# Mutating a minibinder against a DUF995 domain-containing protein

The target is a DUF995 domain-containing protein from Pseudomonadota.

Target sequence: MIRYRHFISFIAAASLSAFMAQGALAQSNGKAMPTNNPRAYLAVSNGTSATLGDTMKLSRTSAHFSLLKGQMILRYSDVWKSGSDTEFGGDVYQVLNADKFFSLNKGKNGFCDKPVRWITIKNSENTLGEGTIRLGMLSIDDWRKYNPNALGACSADSFQLK

Starting binder sequence: SLIAMIEELIKAVQEGKPPDPDLIARIIEAMKELIPKIKDPIDLKMAKAALDRFIESINNPKTFFLRLTQAYNVANRILKNPELLKPQ

All structures and binding outcomes here are computed predictions, not measurements.

Design 1. If I had to sum up the predicted effect of D43F/L66I in a word, it'd be neutral. In binder helix 3, Asp43 forms a salt bridge with target Lys108, whereas Phe43 finds no lasting partner. In helix 4, Leu66 lies against target Phe88, Cys154 and Ser155, and Ile66 against Glu87 and Phe88. New contacts may offset the losses: binder Ile10 reaches target Leu151, and binder Lys62 and Arg77 hydrogen-bond to the target backbone at Ser84 and Gly110, respectively. The starting binder remains the reference, the best design so far, on which each new one is built and against which it is judged.

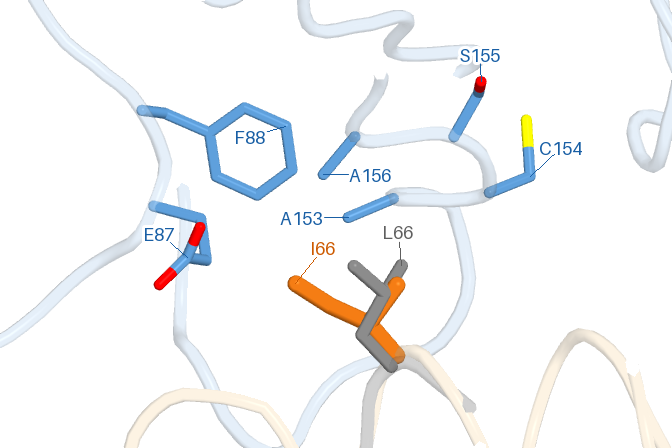
L66I near target Glu87, Phe88 and Cys154, with the old side chain gray, the new one orange and target residues blue. Only one of the repeated predictions is pictured each time, with dashes for its possible hydrogen bonds; a bond that most other predictions lack is treated as absent in the text.

Design 2. With K45F/Q70K, the binder is expected to bind far less tightly. In the reference, Lys45 in helix 3 rests on target Ala50, while Gln70 in helix 4 lies against target Phe111 and hydrogen-bonds to the backbone of Cys154. The mutant has no reliable binding pose, so its contacts cannot be read. Burying a lysine charge at position 70 could be costly, but either mutation may be responsible. Neither is kept.

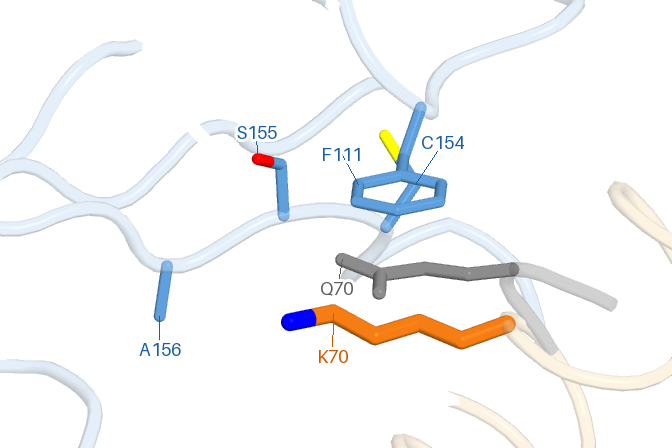
Q70K beside target Phe111, Cys154, Ser155 and Ala156.

Design 3. Where R53M/K62Q is made, this binder's predicted affinity climbs. Arg53 in helix 3 touches target Gly47 and Phe111, hydrogen-bonds to Thr48 and pairs with Asp157; Met53 keeps only the contacts with Gly47 and Phe111. In the loop before helix 4, Gln62 still touches target Asp85 but lacks the salt bridge that Lys62 makes there. Salt bridges may return little once the cost of shedding water is paid, and methionine suits an aromatic neighbor, though we cannot divide the credit. This design becomes the reference.

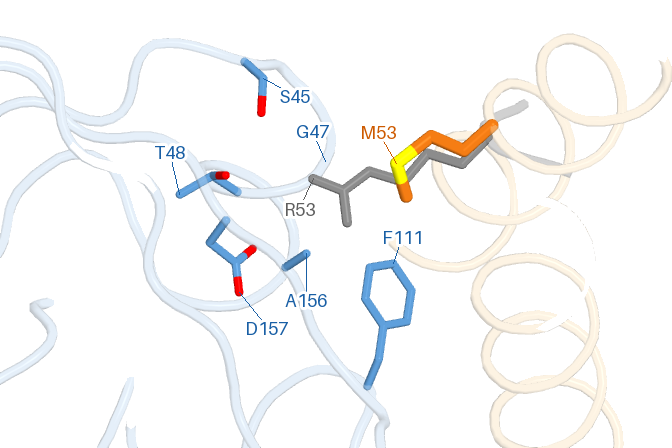
R53M near target Gly47, Thr48, Phe111 and Asp157.

Design 4. D43W/R67W greatly weakens predicted binding. Trp43 gives up the salt bridge to target Lys108 and makes no stable contact in its place. In helix 4, binder Arg67 only grazes target Ala156, whereas Trp67 presses against Ala156 and Phe111. Binder Gln62 gains target Thr86, but binder Ala50 and Met53 lose Phe111, and Ile42 loses target Leu67. A bulky ring can apparently gain a contact while displacing others, although neither tryptophan is tested alone. The reference stands.

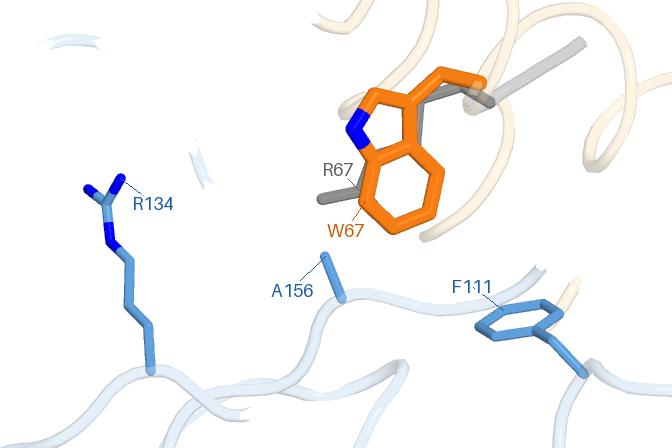
R67W near target Phe111, Arg134 and Ala156.

Design 5. With M46Q, predicted binding improves. Met46 in helix 3 sits against target Thr51 and Phe111. Gln46 leaves Phe111, keeps Thr51, and both touches target Ala50 and hydrogen-bonds to its backbone. Binder Gln70 also settles against target Cys154. Glutamine has roughly methionine's reach but ends in an amide, and the new hydrogen bond is a plausible source of the gain. M46Q joins R53M/K62Q in the reference.

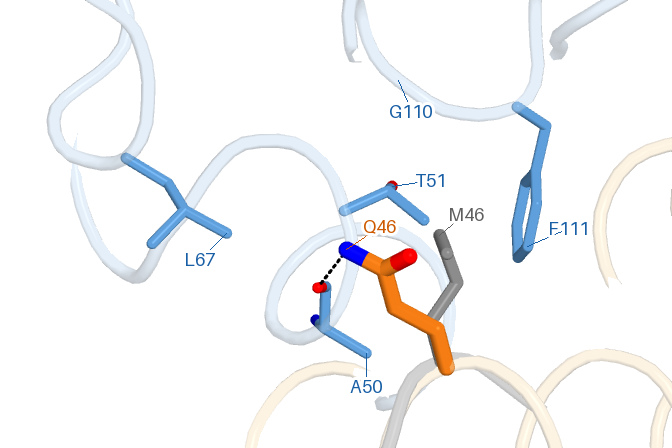
M46Q near target Ala50, Thr51 and Phe111.

Design 6. In a phrase, the prediction for R67L/Q70F is much worse. Binder Leu67 loses the arginine's faint contacts with target Glu87 and Ala156. Phe70 covers target Phe111, Cys154 and Ser155, but cannot make the glutamine's hydrogen bond to the Cys154 backbone. Binder Gln46 also loses its hold on target Ala50, and Val13 leaves target Asn149. The added nonpolar surface seems a poor trade for the backbone hydrogen bonds, and the pair is dropped.

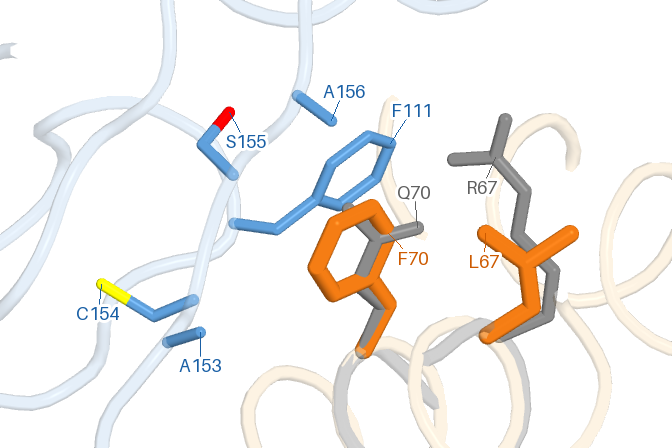
Q70F and R67L near target Phe111, Cys154 and Ala156, with the old binder laid onto the new pose.

Design 7. With Q46W/L66Y, the binder is expected to bind much less tightly. No dependable pose emerges. Tryptophan replaces the binder amide that bonds to target Ala50, and tyrosine replaces the leucine fitted against target Phe88 and Cys154. Either ring might crowd its site, but we cannot tell which does. The reference is unchanged.

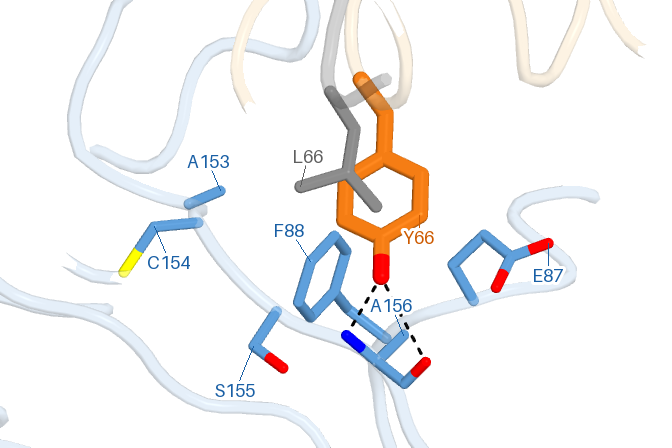
L66Y near target Glu87, Phe88, Cys154 and Ser155.

Design 8. Where K45I/R67F is made, predicted affinity slips. Binder Ile45 rests on target Ala50 just as the lysine does, and Phe67 makes no consistent contact where the arginine brushes target Glu87 and Ala156. Binder Arg77 stops touching target Lys108. These small changes do not clearly explain the decline, and neither mutation is retained.

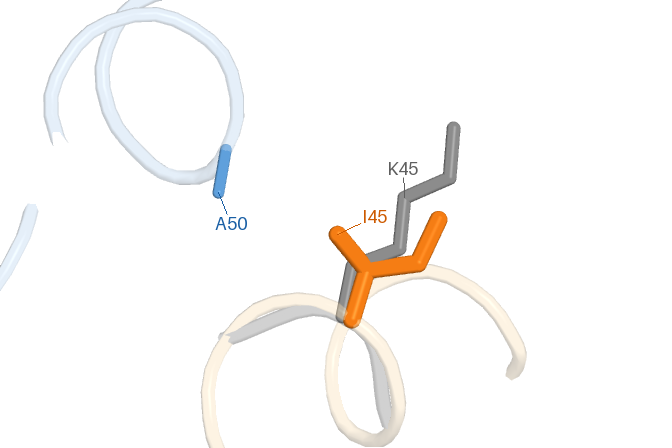
K45I beside target Ala50, with the old binder laid onto the new pose.

Design 9. Q46L weakens predicted binding. Binder Leu46 touches target Thr51 and Phe111, as the original methionine does, and has no side-chain group to bond to the Ala50 backbone. Binder Val13 also leaves target Asn149, while Arg77 moves away from the like charge of target Lys108. With methionine and leucine both trailing glutamine, we can infer that the amide is worth more here than contact with Phe111. Gln46 stays.

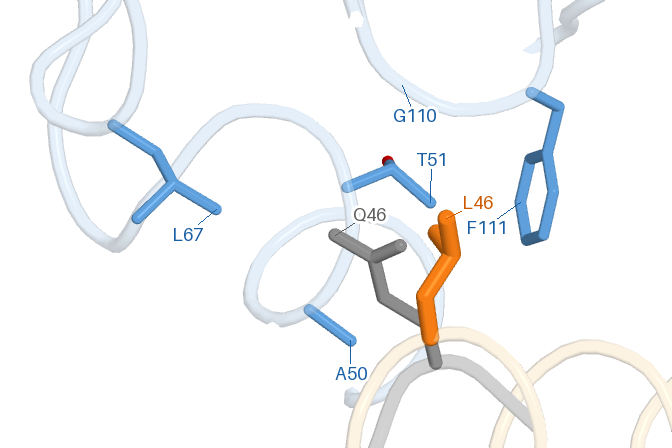
Q46L near target Ala50, Thr51 and Phe111.

Design 10. With I42T/F65E, predicted binding weakens sharply. In helix 3, Thr42 sits closer to target Leu67 than the isoleucine does. In helix 4, Phe65 spreads over target Asn149, Ala150 and Leu151, whereas Glu65 merely skims Pro148 and Asn149. Binder Gln46 trades target Ala50, hydrogen bond included, for Phe111; binder Leu66 gains Ala156, and Val13 loses Asn149. A charged carboxylate is a poor substitute for a ring on this largely nonpolar patch, making F65E the likelier cause. The pair is discarded.

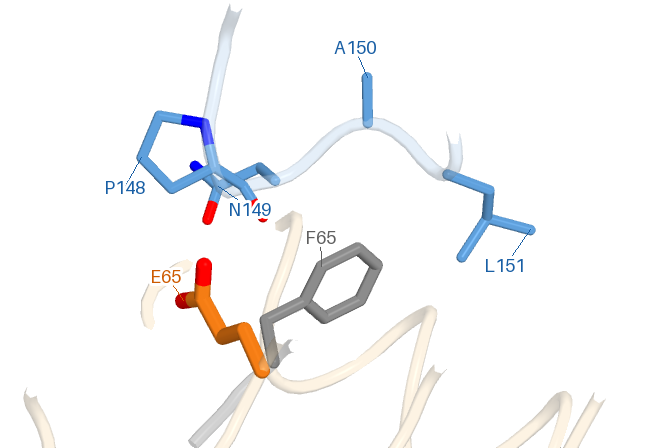
F65E beside target Pro148, Asn149, Ala150 and Leu151.

Design 11. Summed up briefly, the predicted effect of Q46F is far worse. Binder Phe46 touches target Thr51 and Gly110 but loses Ala50 and its hydrogen bond. Binder Ile10 gains target Leu151, while Val13 loses Asn149 and Gln70 no longer lies snugly against Cys154. The drop exceeds leucine's, suggesting that a rigid ring adds a problem of fit to the missing amide. The reference keeps Gln46.

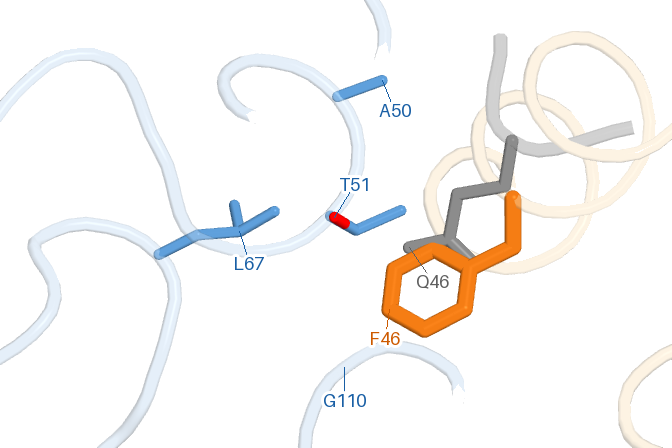
Q46F near target Ala50, Thr51 and Gly110.

Design 12. With R67K/Q70A, the binder is expected to bind less tightly. Binder Lys67 keeps the arginine's charge and its glancing contact with target Ala156. Ala70 still touches target Phe111, but it no longer contacts Cys154 or bonds to its backbone. Because the change at position 67 is conservative, the shortened residue 70 probably matters more. Neither mutation is carried forward.

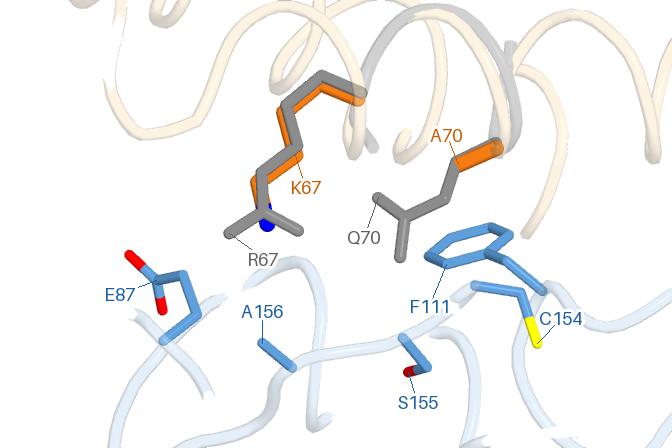
Q70A and R67K near target Glu87, Phe111, Cys154 and Ala156.

Design 13. Where F65E/N73A is made, predicted affinity falls steeply. The mutant cannot be placed reliably on the target. It lacks both the ring that covers target Asn149, Ala150 and Leu151 and the Asn73 amide in helix 4, which hydrogen-bonds to the Phe111 backbone and lies against Asp113. Both designs containing Glu65 fare badly, which casts suspicion on it without isolating it. The reference holds.

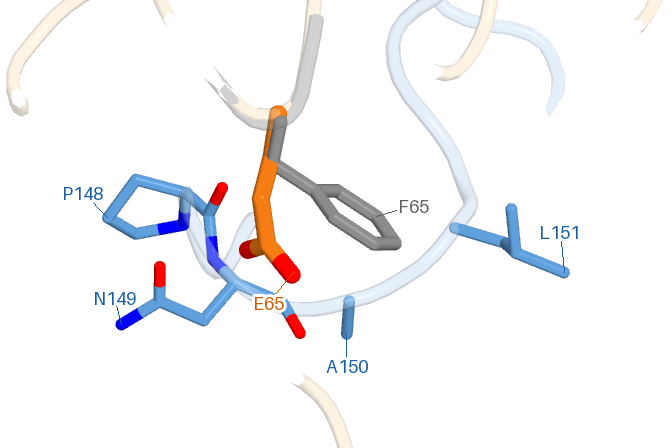
F65E near target Asn149, Ala150 and Leu151, with the variant laid onto the earlier design's pose.

Design 14. Q46P/R67E severely weakens predicted binding. Again there is no trustworthy pose to inspect. Proline removes the binder amide that bonds to target Ala50 and, having no backbone NH, may distort helix 3. Binder Glu67 reverses a charge near target Glu87, which could add repulsion. Both are rejected.

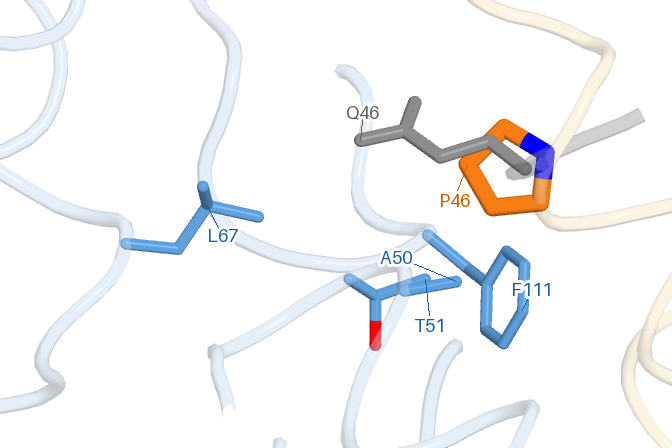
Q46P near target Ala50, Thr51, Leu67 and Phe111.

Design 15. With V13Y, predicted binding weakens. Val13 in binder helix 1 touches target Asn149, and Tyr13 keeps that contact while adding a hydrogen bond to the same residue. However, binder Gln70 loses its close fit against target Cys154. The larger side chain may shift the binder slightly, so an extra hydrogen bond need not be a net gain. Val13 remains.

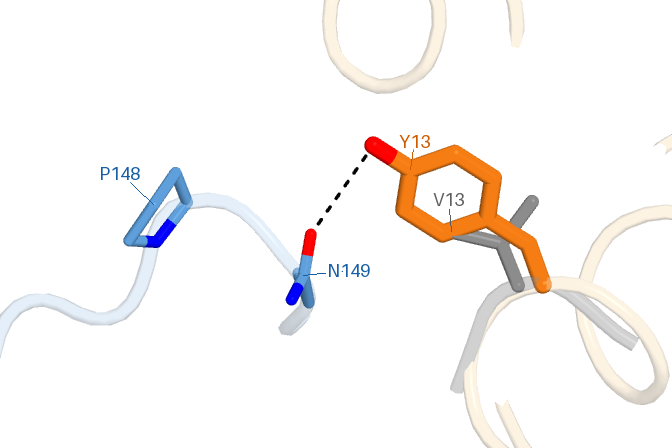
V13Y beside target Pro148 and Asn149.

Design 16. In a word, the prediction for Q62D/N73I is worse. Binder Gln62, which in the current reference hydrogen-bonds to target Thr86, becomes an aspartate close to the negative charge of target Asp85. Binder Ile73 touches target Phe111 and Asp113 but cannot make the asparagine's hydrogen bond to the Phe111 backbone. Repulsion and lost hydrogen bonds could each contribute, and the reference is unchanged.

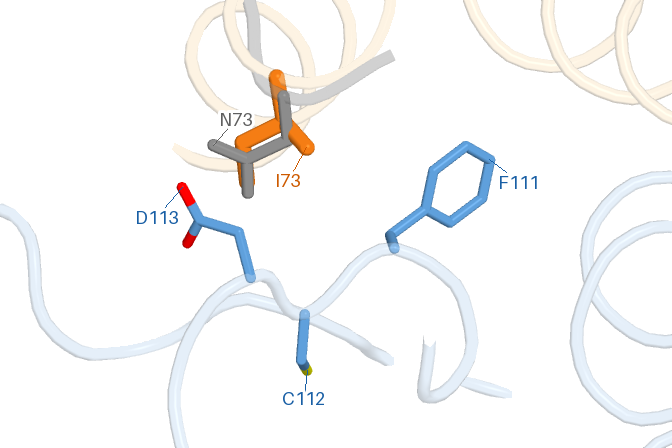
N73I beside target Phe111, Cys112 and Asp113.

Design 17. With T69F, the binder is expected to bind less tightly. Thr69 in helix 4 makes only light contact with target Leu151 and Ala153, whereas Phe69 lies firmly against Leu151 and Cys154. Meanwhile binder Gln70 loses its close fit against Cys154, and Val13 leaves target Asn149. The ring seems to gain its contacts at its neighbor's expense, so Thr69 stays.

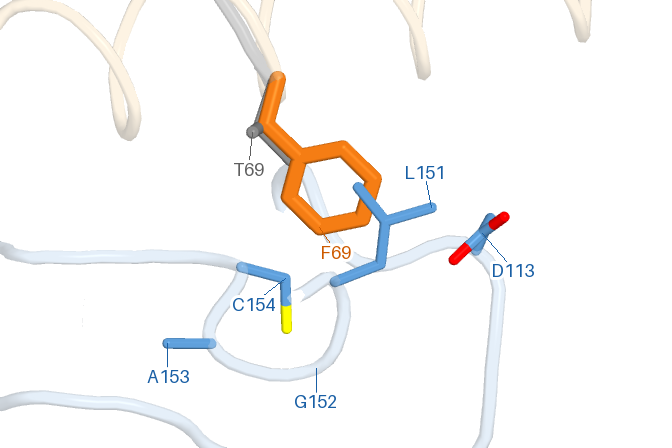
T69F near target Leu151, Ala153 and Cys154, with the old binder laid onto the new pose.

Design 18. Where D43N/R67N is made, predicted affinity climbs. Binder Asp43 only grazes target Lys108 in the current reference, and Asn43 only grazes Gly107. Asn67 gives up the arginine's faint contacts with target Glu87 and Ala156. The larger changes lie elsewhere: binder Ile42 meets target Lys108, Gln46 adds Gly110, and Arg77 leaves the like-charged Lys108 to hydrogen-bond to the Gly110 backbone. Binder Val13 loses target Asn149. The benefit therefore appears indirect, and cannot be assigned to either asparagine alone. This design becomes the reference.

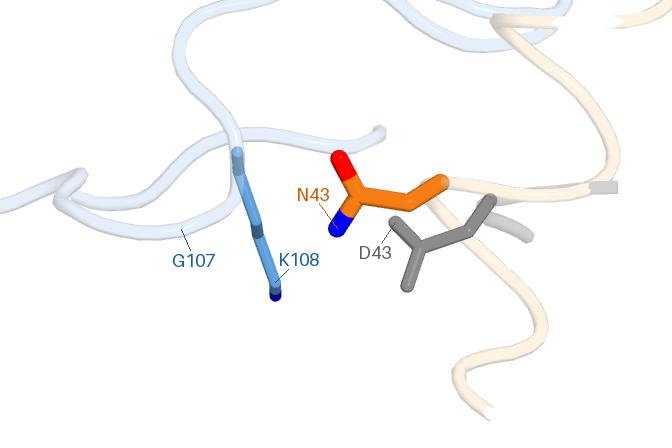
D43N beside target Gly107 and Lys108.

The best design overall is design 18, which carries D43N/M46Q/R53M/K62Q/R67N. It has a confidently modelled interface and is predicted to bind far better than the starting binder.

Final binder sequence: SLIAMIEELIKAVQEGKPPDPDLIARIIEAMKELIPKIKDPINLKQAKAALDMFIESINNPQTFFLNLTQAYNVANRILKNPELLKPQ

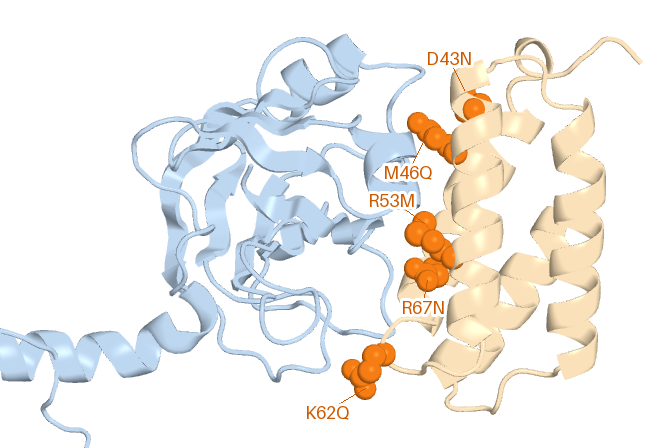
The whole final complex, with the target pale blue, the binder pale orange and side chains that differ from the start shown as orange spheres.

The predictions favor a binder that combines moderate nonpolar packing with hydrogen bonds to the target's backbone. The clearest preference is for glutamine at binder position 46, bonding to target Ala50; methionine, leucine and phenylalanine each do worse in direct comparisons. Binder Gln70 and Asn73 bond to the backbone at Cys154 and Phe111, and every design replacing either declines, though always with a second mutation present. Binder Gln14 and Arg77 add backbone bonds at Asn149 and Gly110, but are never varied.

For packing, the predictions favor binder Met53 and Val74 against target Phe111, Phe65 over target Asn149, Ala150 and Leu151, and an aliphatic residue at position 66 against target Phe88. Binder positions 13 and 69 do better with compact valine and threonine than with the rings tried. Neutral amides suit positions 43, 62 and 67, on the evidence of paired mutations, and the starting salt bridges appear dispensable. What the predictions disfavor is replacing the backbone-bonding amides, placing acidic residues at binder position 65 or near target Asp85 and Glu87, and adding aromatic bulk: no design that introduces a ring improves on its reference.